# Shaping a minibinder against an archaeal CoA pyrophosphatase

The binding site on CoA pyrophosphatase from a Candidatus Bathyarchaeota archaeon posed a mixed chemical problem. Aromatic and aliphatic side chains lay among charged groups and loops with exposed backbone, so a binder had to cover greasy surface without stranding polar atoms.

Target sequence: MEPLEERLAKLLSRRTRKKLTLDGYEKAAVLILLYMKNCDYYIVLTKRTETVESHKGQISLPGGRFMDEDKTLEYTALRECFEEVGINPADVRILGMLDDDKTLTSNYIVTPIIGFIPYTPRFKKNSLEVEEILELPISVLKPENFQLEVYNYKGEEYLTYTLKYGENIIWGLTGRILKNFAEILSKIKKET

Starting 87-residue minibinder: MDLKKYVKENEEEILEAIDYVVKKDDVDPSSTNMLYLVAKYLAEKTDDEDEKFAFIKLIFDDSIFPLKSLLSSIISKYIEEQLKKKK

Structure prediction before any mutation:
């Protein structure tokens, strides 16, 4: 049986991902960094530092705004991951990308990048940007573990997803991106 | 609708919503879940459709972008007030 990272790379390379182009939107990237820990696959998330010190920020994938110096969205994701949790971009193998998503209040088109490290990385938290690191085993990323939320406004439906892990709720853009990743993981499992 | 303006103009109602969420679900007001739980409650409770959508938009976005959230600052004010009551 091929390891998961090889099956992911193959599936992502033959898949046509959803790309968004929207006037007035800026580009951004986030990283789903897959790595080995305790004989299982994990991804890394961050609890962001808030501008108000008594309230912990949202749980998010590493990532941020595209800058012209990055040249590619893949490097945007890797640069931000290095800045936030200290992972050397040179250690990361890019497996592919998922569908674009957009923010509703900040006008970003966000491209999820999937990366892989074949060992347990030693994270170095940037306390200026990251309050806490959360490591999520991919066994939790099953489509049925996500709660669908539907909101209606002026005749349009707005769909989002949440995932509970321990006492934490993963919501917003990260929730939607991880739901899509869980669908990909589910496809790979069924093909086995 | 300008979410920043709405939040500033409705601070008392939002503080009441925070208190309700904390007490109903026994939630630590400093937890990473508070922004989501309060935004969801307000989106469900508020009668005005444009106000509802302001909170729905907050539920959809991540804080990893330079998005300032005044709701987080009101949660912090709530926490400060609760600490004063315990002293």
């Amino acid at each position: 049986m091929e390891p998961l990272e090889e099956r992911l790379a193959k599936l992502l390379s033959r898949r046509t991902r959803k790309k968004l182009t929207l006037d007035g939107y800026e580009k951004a990237a986030v990283l789903i960094l897959l790595y080995m820990k305790n004989c299982d696959y994990y991804i890394v998330l961050t609890k962001r530092t808030e501008t108000v010190e008594s309230h912990k920020g949202q749980i998010s994938l590493p990532g941020g705004r595209f800058m012209d110096e990055d040249k590619t969205l893949e490097y945007t994701a890797l640069r931000e991951c290095f800045e936030e949790v200290g992972i050397n971009p040179a250690d990361v193998r890019i497996l592919g990308m998922l569908d674009d998503d957009k923010t509703l209040t900040s006008n970003y088109i966000v491209t999820p990048i999937i990366g892989f490290i074949p060992y347990t990385p030693r994270f170095k938290k940037n306390s200026l940007e990251v309050e806490e690191i959360l490591e999520l085993p991919i066994s939790v990323l099953k489509p049925e573990n996500f709660q669908l939320e539907v909101y209606n406004y002026k005749g349009e439906e707005y769909l989002t997803y949440t995932l509970k892990y321990g006492e934490n709720i993963i919501w917003g853009l990260t929730g939607r991106i991880l739901k899509n990743f869980a669908e990909i993981l589910s496809k790979i499992k069924k093909e086995t | 609708m300008d979410l920043k303006k709405y939040v500033k103009e409705n601070e008392e109602e939002i503080l009441e919503a925070i208190d309700y969420v904390v007490k109903k679900d026994d939630v630590d007001p400093s937890s990473t879940n508070m922004l989501y739980l309060v935004a969801k409650y307000l989106a469900e409770k508020t009668d005005d459709e444009d106000e509802k959508f302001a909170f729905i938009k907050l539920i959809f976005d991540d804080s990893i972008f330079p998005l300032k959230s005044l709701l987080s600052s009101i949660i912090s004010k709530y926490i400060e007030e609760q600490l004063k009551k315990k002293k």

Every structure and every effect on binding described here came from computation, not experiment. Each trial applied a script's substitutions to the parent, the best design so far. Because they came in groups, explanations are inferences. Residues belong to the binder unless assigned to the target.

## Trial 1: L to D at position 35, D to G at 62, I to P at 64

In the model, these substitutions made the binder stickier, and all were carried forward. D35, in helix 2, kept the contact with target W171 and added a hydrogen bond to target H55. In the loop after helix 3, G62 gave up hydrogen bonds to target Q58, L173 and T174, while P64 lay against target L173 instead of R48. Removing a confined charge and stiffening the loop may have outweighed the lost bonds.

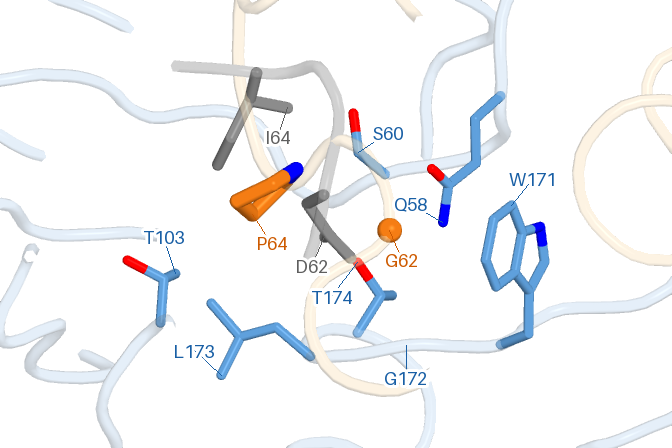
D to G at 62 and I to P at 64 near target Q58, L173 and T174, with old side chains gray, new ones orange and target residues blue. These views use one predicted model apiece and draw its polar contacts as dashes; the text follows the consensus of the predictions, so the two can differ.

## Trial 2: T to S at position 32, F to L at 65, S to N at 76

Predicted affinity probably did not change, and the parent stayed. The smaller loop residues reached less: S32 lost target G57 and N168, and L65 lost target G63 and V110. N76, in helix 4, traded contact with target V52 for hydrogen bonds to target E53 and H55, perhaps compensating.

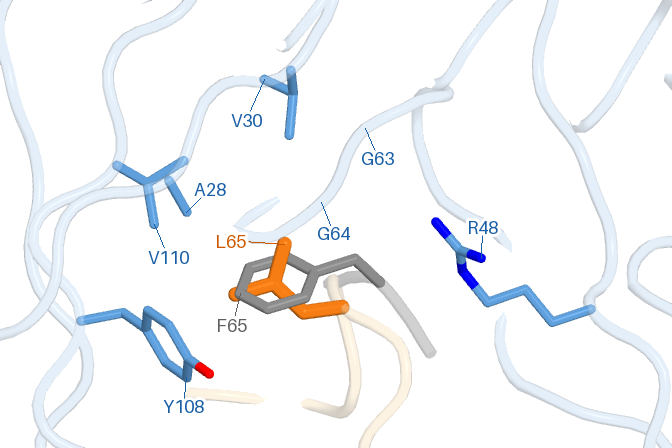
F to L at 65, with target A28, G64, Y108 and V110.

## Trial 3: L to F at position 58, F to Y at 60, D to Y at 61

The computed verdict on these helix 3 substitutions was a large loss of affinity. F58 gained contact with target W171, and Y60 stayed against target Y158 and R176 but lost L104 and L173. D61 had hydrogen-bonded to target L104, T105 and L173, whereas Y61 made none of those bonds. A bulky ring probably suited that polar niche poorly.

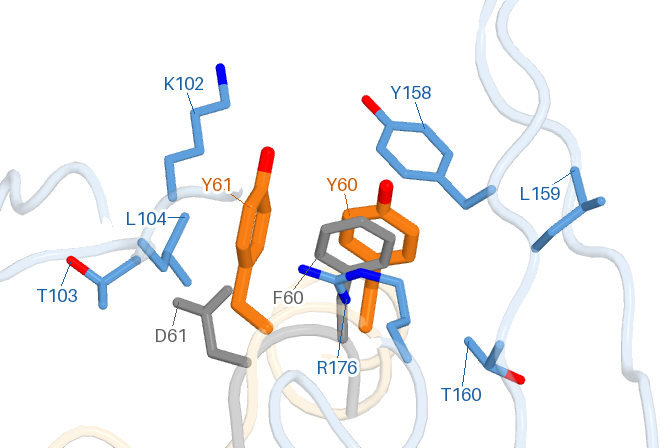
F to Y at 60 and D to Y at 61, with target T103, L104, Y158 and R176.

## Trial 4: F to L at position 65, P to E at 66, L to K at 67

This rewritten loop rendered the modelled binder stickier and entered the parent. L65 again covered less surface, and E66 only grazed the target. K67 reached target E129, placing a positive charge near an acid, while the P64 backbone gained a hydrogen bond to target R48. Since L65 had also appeared in a neutral trial, its neighbors plausibly mattered.

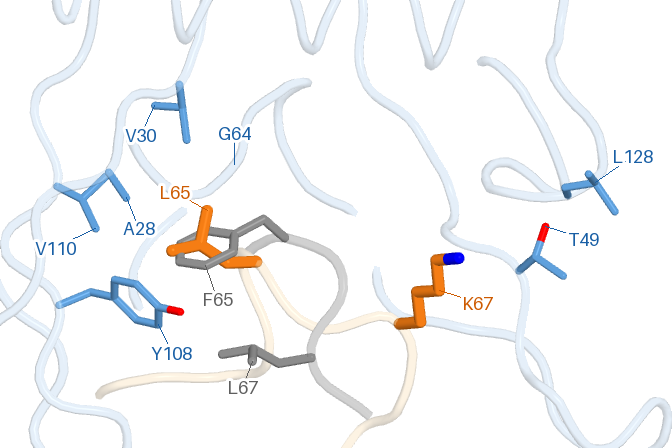
F to L at 65 and L to K at 67, with target A28, Y108 and L128.

## Trial 5: K to I at position 40, E to G at 49, K to R at 67

Per the model, affinity probably fell sharply. The variant could not be placed reliably, so its contacts were unknown. Isoleucine could not reproduce the salt bridge from K40, in helix 2, to target E149, and glycine may have loosened helix 3. R67 preserved the positive charge.

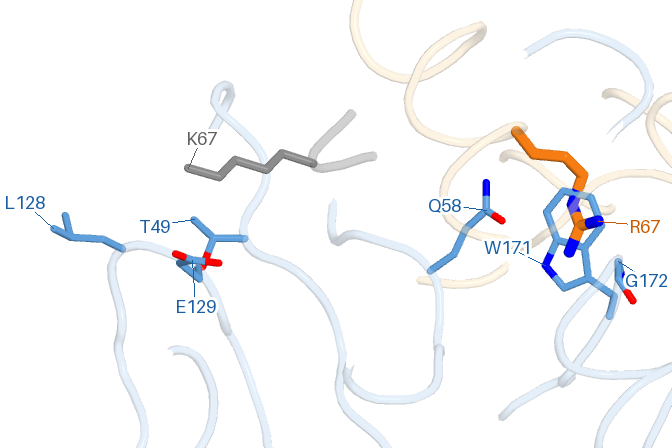
K to R at 67, laid onto the parent's pose, with target L128 and E129.

## Trial 6: N to D at position 33, D to S at 35, F to Y at 60

The prediction was probably no real difference, and the parent was retained. D33 lost hydrogen bonds to the backbone of target E167 and I169, and S35 lost the bond to target H55, suggesting these were dispensable. Y60 kept every contact of F60, which shifted suspicion in trial 3 toward positions 58 and 61.

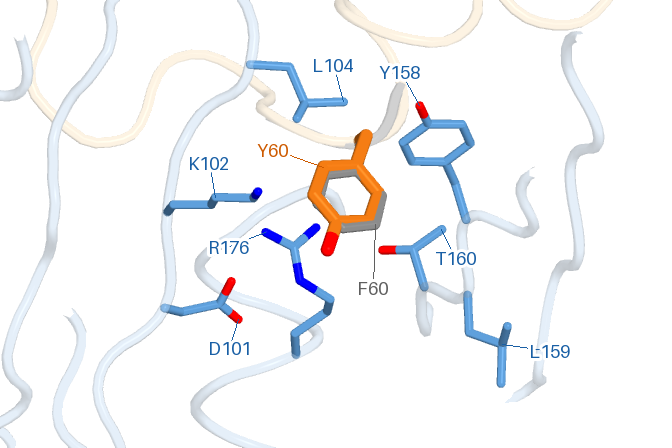
F to Y at 60, with target L104, Y158 and R176.

## Trial 7: K to R at position 52, L to P at 70, S to N at 76

The binder came out stickier in the model, and this variant became the parent. N76 replaced contact with target V52 by a hydrogen bond to the backbone of target S54, and E49 gained one to the backbone of target K154. Positions 52 and 70 made no lasting target contact before or after, so any contribution from them was probably indirect.

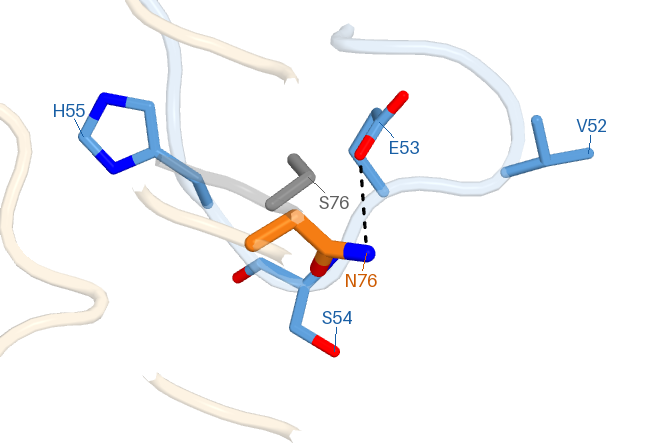
S to N at 76, with target V52, S54 and H55.

## Trial 8: K to M at position 40, D to N at 61, I to S at 79

These substitutions probably lowered predicted affinity a great deal. M40 forfeited the salt bridge, and S79, in helix 4, lost contact with target S54. N61 still hydrogen-bonded to target L104 and T105 but no longer to L173. The loss of two charged groups was a plausible cause.

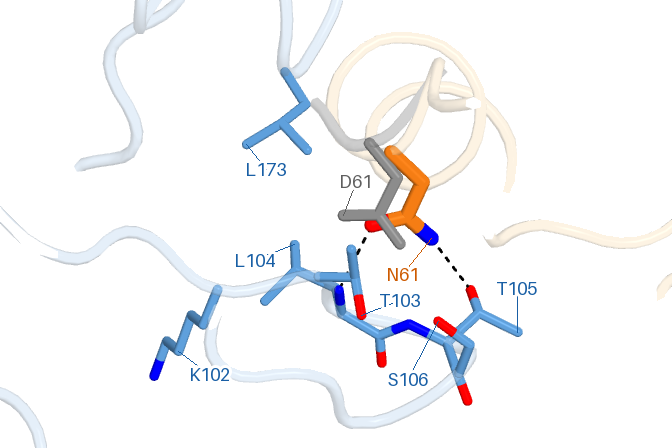
D to N at 61, with target T103, L104, T105 and L173.

## Trial 9: K to M at position 40, D to M at 61, I to S at 75

The computed reading was a steep drop in affinity. The salt bridge vanished again, and S75 no longer lay against target H55 as isoleucine had. M61 kept its backbone bond to target L173 but lost those to target L104 and T105, whose backbone a carboxylate could engage far better than a thioether.

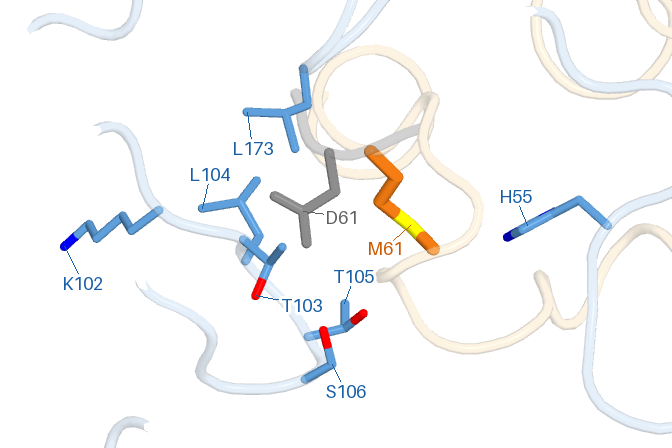
D to M at 61, with target L104, T105 and L173.

## Trial 10: N to P at position 33, L to E at 58, I to V at 79

The modelled binder became less sticky. P33 lost its hydrogen bonds to target E167 and I169, although trial 6 had tolerated that, and V79 still touched target S54. E58 barely reached target W171, which leucine had covered, so a charge probably suited that aromatic surface less well.

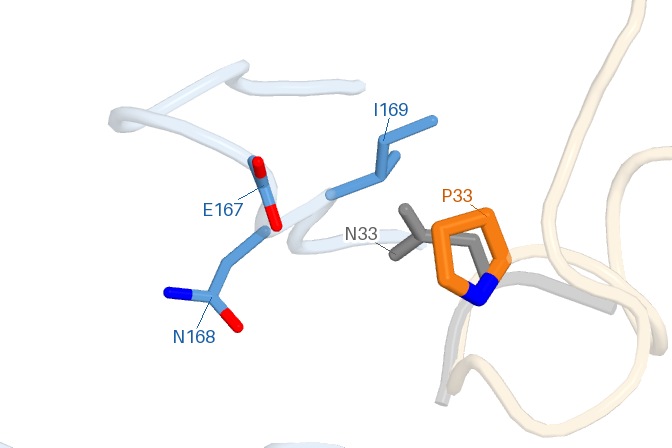
N to P at 33, with target E167, N168 and I169.

## Trial 11: Y to D at position 36, K to L at 40, I to F at 75

Per the model, affinity probably declined greatly. Y36, in helix 2, had hydrogen-bonded to target E149 and rested against target T162, I169 and W171; D36 kept only W171. With L40, target E149 lost both polar partners and had another acid nearby. F75 maintained contact with target H55.

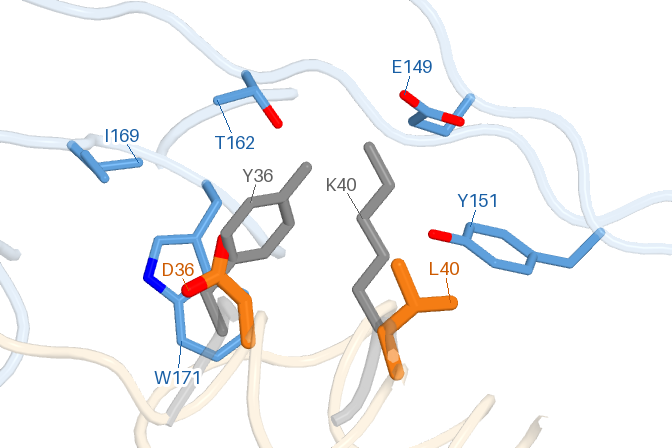
Y to D at 36 and K to L at 40, with target E149, I169 and W171.

## Trial 12: T to V at position 32, N to R at 33, K to L at 40

The prediction was a probable loss of affinity. V32 lost target G57, R33 retained only target I169, and L40 again broke the salt bridge. The decline was milder than in trial 11, perhaps because Y36 remained.

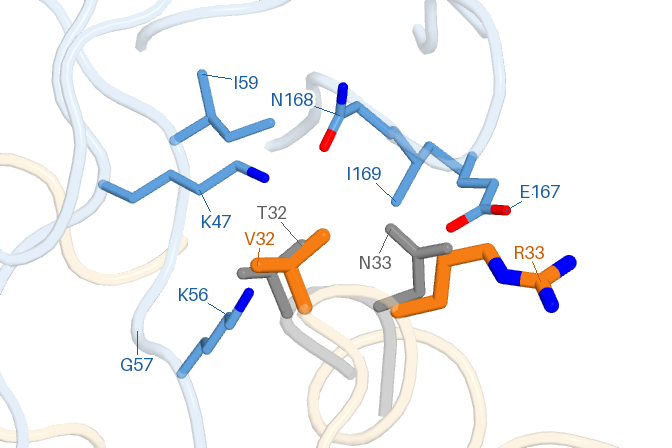
T to V at 32 and N to R at 33, with target K47, K56 and I169.

## Trial 13: F to L at position 53, L to R at 58, G to A at 62

The binder was far less sticky in the model. L53, in helix 3, kept target Y153 but lost Y158, and R58 scarcely touched target W171. A62 gained contact with target W171 and a backbone bond to target L173, but D61 and P64 lost their hold on that leucine. Even a methyl group may have displaced the loop.

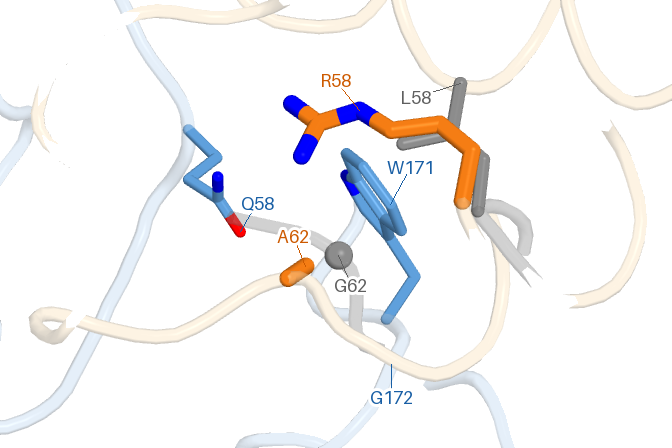
G to A at 62 and L to R at 58, with target Q58, W171 and G172.

## Trial 14: F to W at position 53, I to S at 59, I to A at 79

Predicted affinity probably decreased. W53 kept both tyrosine contacts and added target L104, but S59 and A79 were apparently too short to cover target Y151 and S54. Hydrogen bonds from E49, D50 and F60 also disappeared, so the larger ring could not be judged alone.

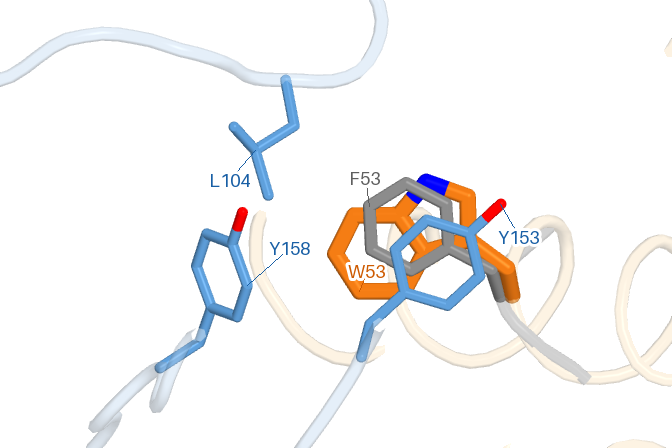
F to W at 53, with target L104, Y153 and Y158.

## Trial 15: K to G at position 40, I to L at 56, D to R at 61

The computed result was a large loss of affinity. L56 preserved contact with target Y151, but G40 abandoned target E149. R61 left target T103, L104 and T105 for W171, and F60 lost its backbone hydrogen bonds. Charge reversal probably disrupted this stretch of helix 3.

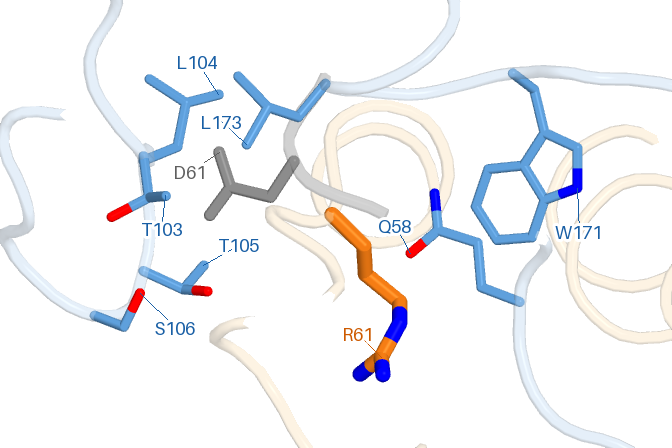
D to R at 61, with target L104, T105 and W171.

## The resulting design

The best design came from trial 7 and included the substitutions of trials 1 and 4. Its interface was confidently modelled, and it was predicted to bind far better than the starting design.

Final sequence: MDLKKYVKENEEEILEAIDYVVKKDDVDPSSTNMDYLVAKYLAEKTDDEDERFAFIKLIFDGSPLEKKSPLSSIINKYIEEQLKKKK

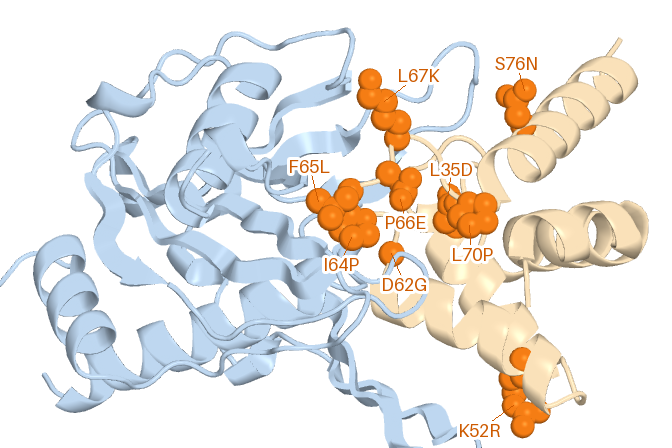
The final complex, with the target pale blue, the binder pale orange and side chains differing from the start as orange spheres.

## What the target wanted

The predictions favored two charged anchors: K40, assisted by Y36, against target E149, and D61 against the backbone of target L104 and T105. Every variant replacing either anchor fared worse, although neither was changed alone.

They also favored hydrophobic cover: F53 against target Y153 and Y158, I56 and I59 against target Y151, L58 against target W171, F or Y at 60 against target L104 and R176, and I75 and I79 against target H55 and S54. G62, P64, K67 and N76 accompanied predicted gains, while positions 33, 35 and 65 tolerated some change. The predictions argued against removing the anchor charges, placing bulk at 61 or charge at 58, and trimming hydrophobic contacts to serine or alanine.